The target is DNA-directed RNA polymerase subunit beta from Pseudomonadota, possibly a single domain of it.

Target sequence: MSSTQQINIMVVIDTDKLLQDHSTLSQDPNNPTGLAHDCQYMVCVGSRGAVTGQGGADIKFQANVGDDVCFMGTSVYGNSDSAVVIYGIVPRGNPSTNVFNEFEYNSITRDGAAMPNDKSPGRNGLPAVNKPANFSSFDAKVATKGTEAFLVRMAVYTLADDGETQKLKGYCYWDPTITVA

Starting minibinder sequence: SPQAQFREEMLYMYQQAVQILEQKVEAIESSPDADSEEGQKQVDRIRRILRRFRRVIRKLLREREADQ

Structure prediction before any mutation:
Amino acid sequence: MSSTQQINIMVVIDTDKLLQDHSTLSQDPNNPTGLAHDCQYMVCVGSRGAVTGQGGADIKFQANVGDDVCFMGTSVYGNSDSAVVIYGIVPRGNPSTNVFNEFEYNSITRDGAAMPNDKSPGRNGLPAVNKPANFSSFDAKVATKGTEAFLVRMAVYTLADDGETQKLKGYCYWDPTITVA
Amino acid sequence: SPQAQFREEMLYMYQQAVQILEQKVEAIESSPDADSEEGQKQVDRIRRILRRFRRVIRKLLREREADQ
């Protein structure tokens, strides 16, 4: 069998806990605030076998060399009240083995989601407006089975006082251990 | 259509995430951690995530039905 498997990891960030623990976050994306491993819930779908650490801040899944791995970030609010955008996944330090090739940013825009118009002339939500729903992911191929630590860098947004717009709170990261078996 | 295919992929992902997180809650509740403060806090956090994800799933299912 030489078919390629797609493995998807949803990175769920408990933004309530994160913001409770961090009243401020770095404003420099090149120098993000480091987080403890207590607000991250990674959910792996499409593993070739058993997954260890489901819903945790570190994860082990099964894959073959050449399989595709996709990391997608979201908040516990589905990015509606507070939002999380992953902007980097890089190896921590100088690893002796690279489990993945270089992660590449991928932007997935869901065009044309019909939404109530909050500026509707008739005050009834019409005409509906199309707003892009943007998803982003970081994609890589498995290069070598093994264990490696990474820095997962994230931008955090919070809901503004108007209840409708999101403002940048800051930049943060944590360093998950990811094992491919 | 591309929008419908994307919706089906997201629906699948959220449904799998709910199943996986439900299993994690069951694992915690059937372990010694069921009685610890930390275990109870973790279950509470995961249950909040589950409520939000189930809401997302319902929305996606309604959107699928509307496209019929």

All structures and effects described here are computed predictions, and none is measured.

## Mutant 1: Q16R

Gln16, in the binder's first helix, rests against Val45 on a target strand. With arginine there, predicted binding is greatly reduced, and no reliable binding pose emerges. A long, charged side chain probably fits poorly against this small hydrophobic residue. The starting design remains the parent sequence.

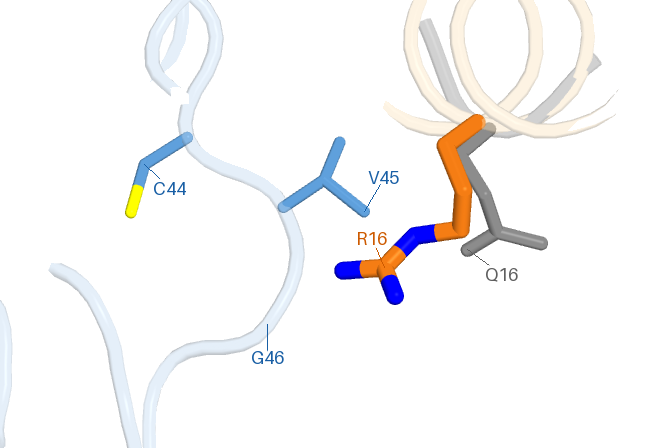
Q16R overlaid on the parent pose near target Cys44, Val45 and Gly46, with the old side chain gray, the new one orange and target residues blue. Throughout, dashed lines are the polar contacts of just the one model drawn; the discussion ignores those that don't recur across predictions.

## Mutant 2: F6L

Phe6, early in the first helix, contacts target Ile108, Arg110 and Phe135. The leucine mutant is a much poorer predicted binder and cannot be placed with confidence. The interface of this parent sequence may be too marginal to absorb the loss of the ring's packing surface, and Phe6 stays.

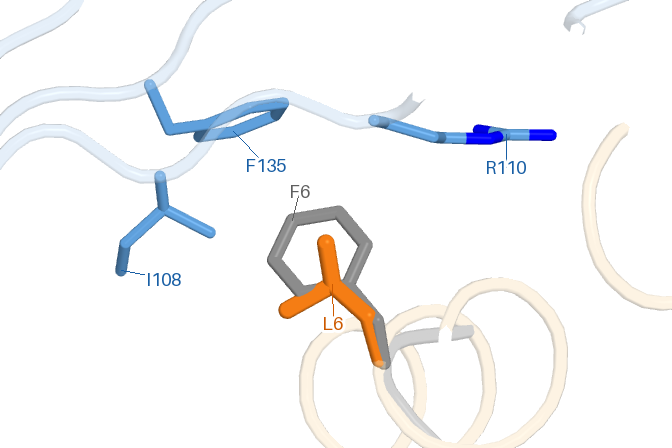
F6L overlaid on the parent pose beside target Ile108, Arg110 and Phe135.

## Mutant 3: E63A

Glu63, late in the binder's second helix, forms a salt bridge with target Arg110. Replacing it with alanine leaves predicted binding essentially unchanged. Ala63 only grazes target Ala114, while binder Gln3 gains contact with target Ala113 and Phe6 loses target Ile108. The salt bridge appears dispensable, but the substitution offers no advantage and is not kept.

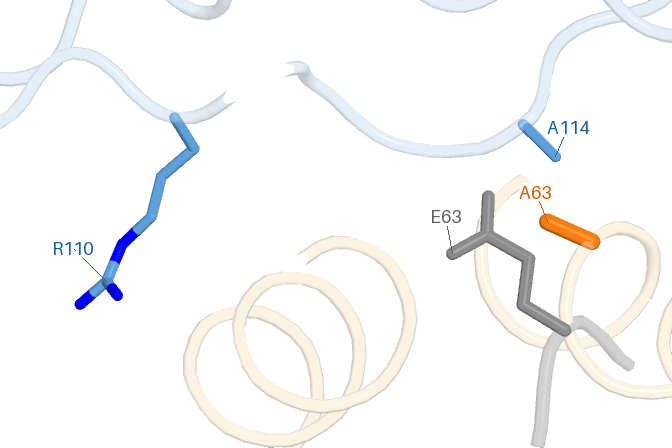
E63A with target Arg110 and Ala114.

## Mutant 4: K24H

Lys24 of the first helix lies against target loop residues Gln54 and Gly55 and hydrogen bonds to the Gln54 backbone. Histidine is expected to hurt severely, with no dependable pose found. Its shorter, stiffer side chain probably cannot reach the backbone as the flexible lysine does. Lys24 is retained.

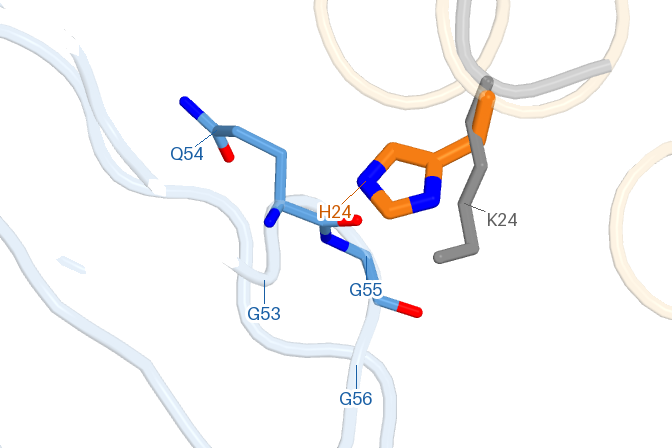
K24H overlaid on the parent pose along target Gly53, Gln54, Gly55 and Gly56.

## Mutant 5: Q16S

Serine now replaces binder Gln16, the neighbor of target Val45. Predicted binding is reduced. Ser16 still touches Val45, but the binder's Phe6 loses target Ile108 and its Glu63 loses target Arg110. Both losses were tolerated in mutant 3, so they hardly explain the result. Glutamine, which stays, may offer a useful intermediate length and supports a helix better than serine.

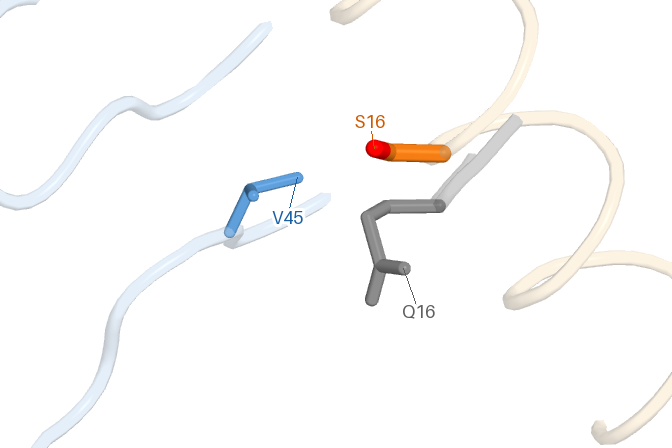
Q16S next to target Val45.

## Mutant 6: M13E

Met13, midway along the first helix, lies across target strand residues Asn8, Met10 and Val45. Glutamate makes this a far poorer predicted binder, without a credible pose. The likely cause is the cost of burying a charge on a largely nonpolar surface, and the substitution is discarded.

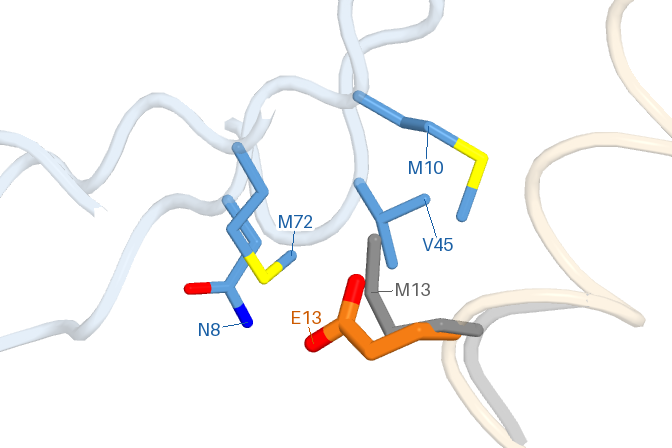
M13E overlaid on the parent pose among target Asn8, Met10, Val45 and Met72.

## Mutant 7: R52E

Arg52 of the second helix leans on target loop residues Val76 and Tyr77. On reversing its charge, predicted binding is greatly improved. Glu52 contacts Tyr77, and the adjacent binder Phe53 picks up Val76. No new salt bridge accounts for the gain. The shorter side chain may let the helix settle against the loop, or ease repulsion among the binder's many nearby arginines. This mutant becomes the parent sequence.

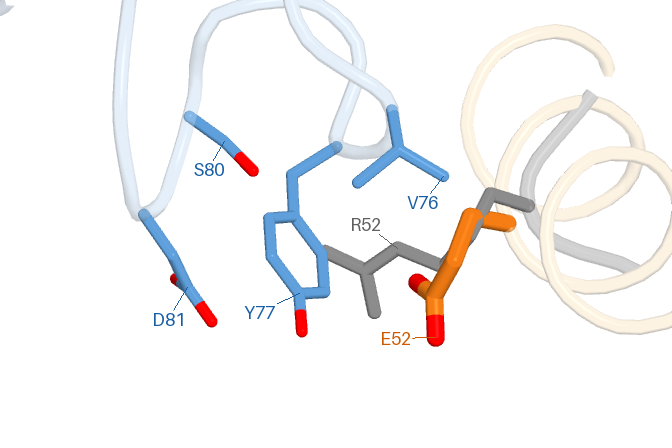
R52E with target Val76, Tyr77, Ser80 and Asp81.

## Mutant 8: I20V

Ile20 of the first helix touches target Val43 and Gln54. Trimming it to valine is expected to help. Val20 keeps both contacts, and binder Leu21 and Glu52 gain target Tyr41 and Val76, respectively, although binder Ile49 loses target Val12. Removing one carbon plausibly allows the helices to seat more snugly. I20V is carried forward with R52E.

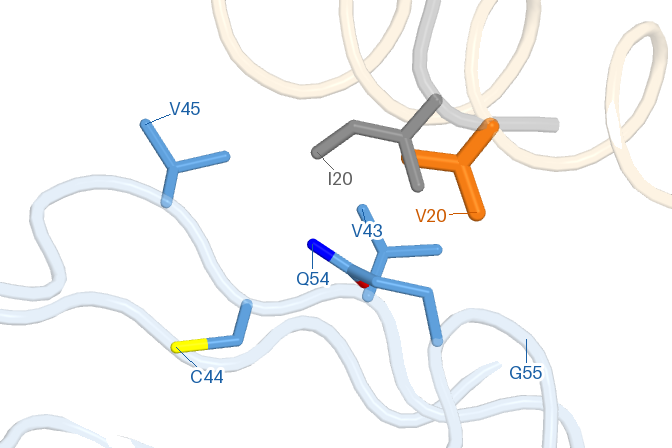
I20V with target Val43, Cys44, Val45, Gln54 and Gly55.

## Mutant 9: R7N

Arg7, in the first helix, has no persistent contact with the target. Predicted binding is unchanged with asparagine, which likewise finds no steady partner. The position seems to lie outside the interface, and the parent sequence stands.

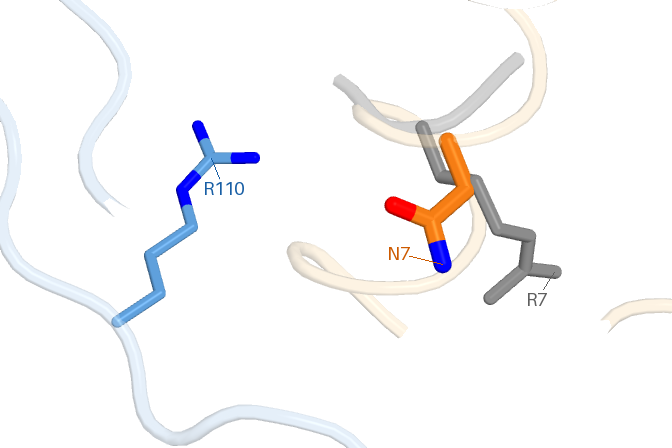
R7N shown with target Arg110.

## Mutant 10: E9F

Glu9, also in the first helix, makes no consistent target contact. The phenylalanine mutant is a better predicted binder. Its ring packs against target strand residues Asn8 and Met72, and binder Arg45 gains a salt bridge with target Asp14. The ring probably extends the nonpolar interface beside binder Met13 onto previously unused surface. E9F joins the parent sequence.

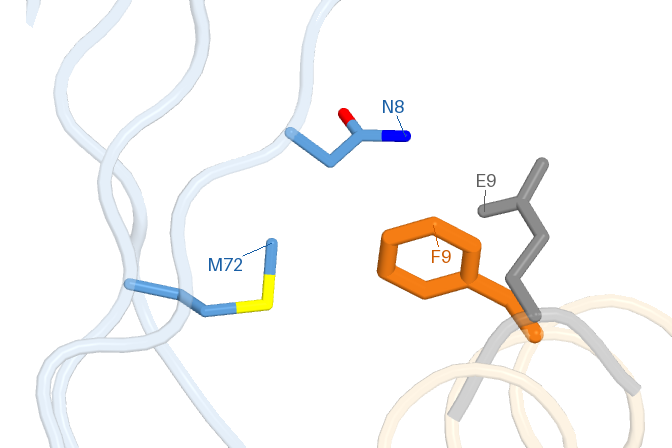
E9F with target Asn8 and Met72.

## Mutant 11: R45E

Arg45 of the second helix pairs with target Asp14 but also lies against the like-charged target Lys17. With glutamate, predicted binding is sharply reduced and no trustworthy pose remains. Any attraction to Lys17 is presumably outweighed by placing a negative charge beside Asp14. Arg45 is kept.

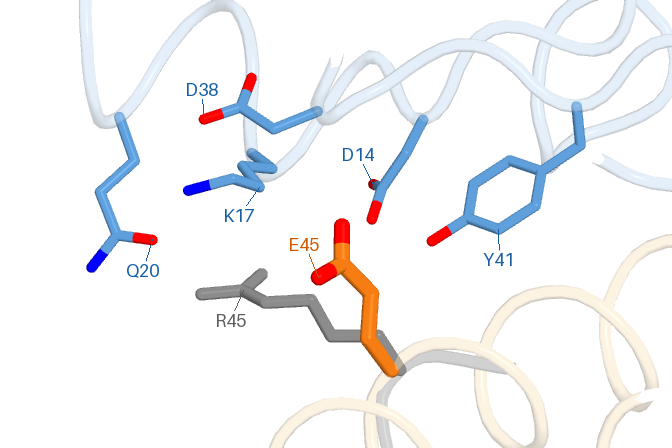
R45E overlaid on the parent pose near target Asp14, Lys17, Gln20, Asp38 and Tyr41.

## Mutant 12: P2A

Pro2 sits at the start of the first helix, with no regular target contact. Alanine has no appreciable effect on predicted binding and also stays clear of the target. The salt bridge from binder Arg45 to target Asp14 disappears, which suggests that mutant 11 suffers more from repulsion than from losing this pair. P2A is not adopted.

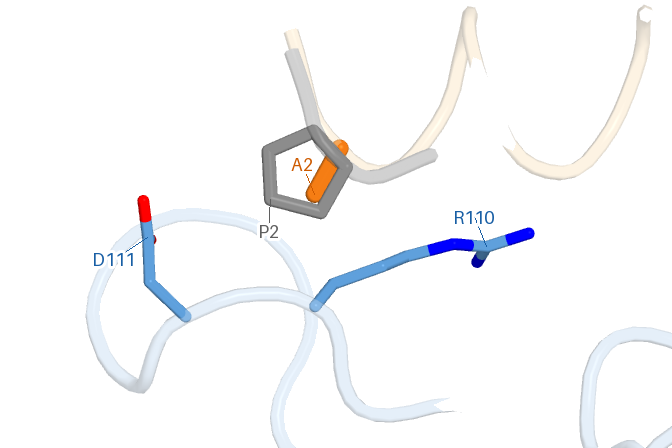
P2A shown with target Arg110 and Asp111.

## Mutant 13: Q3E

The next binder residue, Gln3, also lacks a steady partner in the parent sequence. Predicted binding stays about the same with glutamate. Glu3 forms no lasting contact, and binder Arg45 again loses its bridge to target Asp14. The added charge is probably left in solvent, and it is not carried forward.

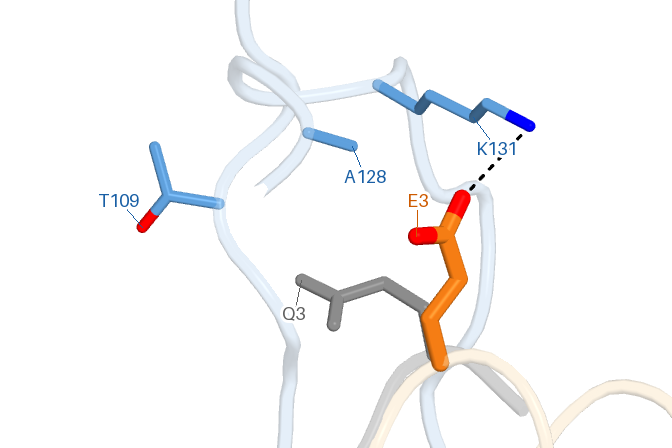
Q3E shown with target Thr109, Ala128 and Lys131.

## Mutant 14: F53H

Phe53 of the second helix contacts target Val12 and Val76. The histidine mutant is a comparable predicted binder. His53 preserves both contacts and hydrogen bonds to the backbone of target Ser75 and Val76, while binder Ile49 gains contact with target Asp14. The new bonds may just repay the cost of burying a more polar ring. The parent sequence keeps Phe53.

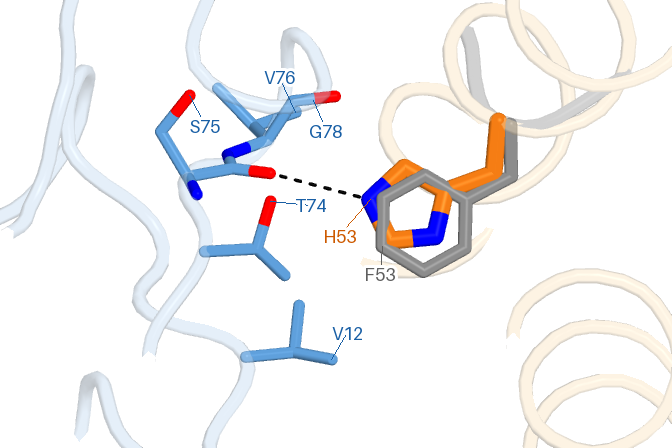
F53H with target Val12, Thr74, Ser75, Val76 and Gly78.

## Mutant 15: E52Y

Tyrosine replaces binder Glu52, which rests on target Val76 and Tyr77. The substitution is expected to hurt considerably. The pose shifts, leaving Tyr52 only brushing Val76. Binder Tyr14 loses its hydrogen bond to target Thr74 and its contact with Gly78, and binder Lys24 no longer lies against target Gly55. Since arginine and tyrosine both fare worse than glutamate, this site may disfavor bulk, prefer a negative charge, or both. Glu52 stays.

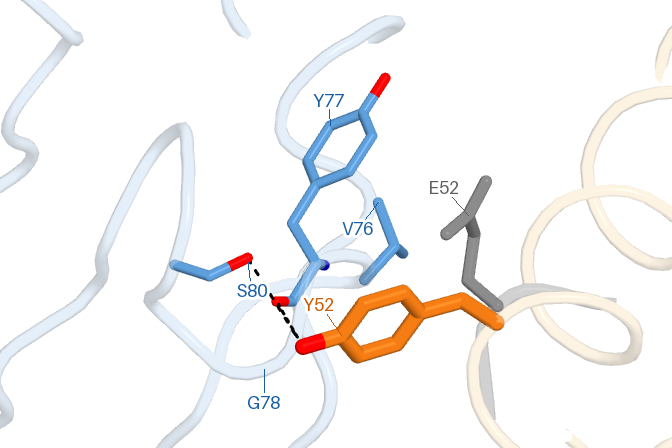
E52Y with target Val76, Tyr77, Gly78 and Ser80.

## Mutant 16: F6L

This substitution is now made in the parent sequence carrying E9F+I20V+R52E, where Phe6 touches target Ile108 and Phe135. Predicted binding is essentially unchanged. Leu6 contacts target Arg110 and Phe135, and the bridge from binder Arg45 to target Asp14 is lost. The contrast with mutant 2 suggests that the intervening substitutions lessen the dependence on Phe6, though which is responsible is not resolved. F6L is not kept.

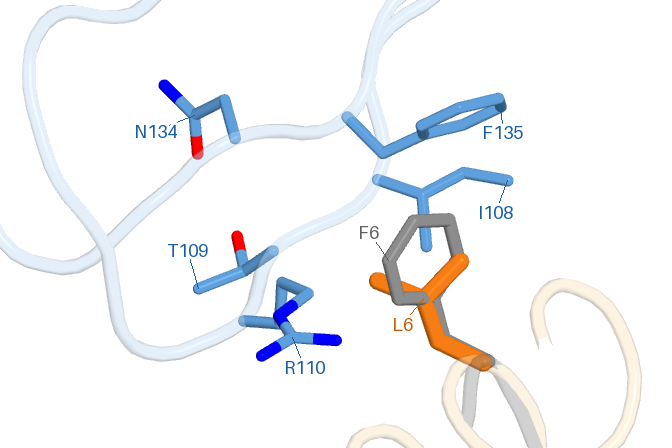
F6L with target Ile108, Thr109, Arg110, Asn134 and Phe135.

## Final design and target preferences

The best design is E9F+I20V+R52E, a much better predicted binder than the starting design, with a confidently modelled interface.

Final sequence: SPQAQFREFMLYMYQQAVQVLEQKVEAIESSPDADSEEGQKQVDRIRRILREFRRVIRKLLREREADQ

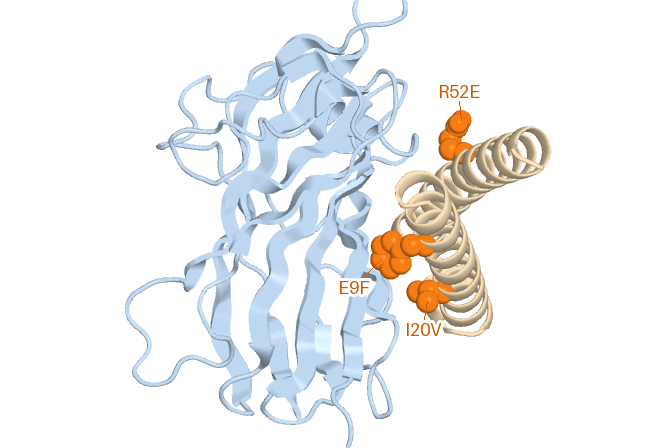
The final complex, with the target pale blue, the binder pale orange and side chains that differ from the start as orange spheres.

The predictions favor a mostly nonpolar first helix laid across the target's strands. Methionine at binder position 13 covers target Asn8, Met10 and Val45, and phenylalanine at 9 extends the patch to Met72. On target Val43, valine at binder position 20 is preferred to isoleucine. Phenylalanine at 6 is the safer choice against target Phe135, with leucine tolerated only in the improved background. At the polar margins, glutamine at 16 suits target Val45, and lysine at 24 reaches the backbone of the target's Gln54–Gly55 loop.

On the second helix, the predictions favor glutamate at 52 against target Val76 and Tyr77, either phenylalanine or histidine at 53 over target Val12 and Val76, and arginine at 45 near target Asp14. Binder Tyr14 on target Thr74 and binder Ile49 on target Tyr41 and Val76 also line the interface but are untested. The substitutions tried at binder positions 2, 3, 7 and 63 matter little.

The choices expected to hurt are glutamate at binder position 13 or 45, arginine or serine at 16, histidine at 24, and the bulkier arginine or tyrosine at 52.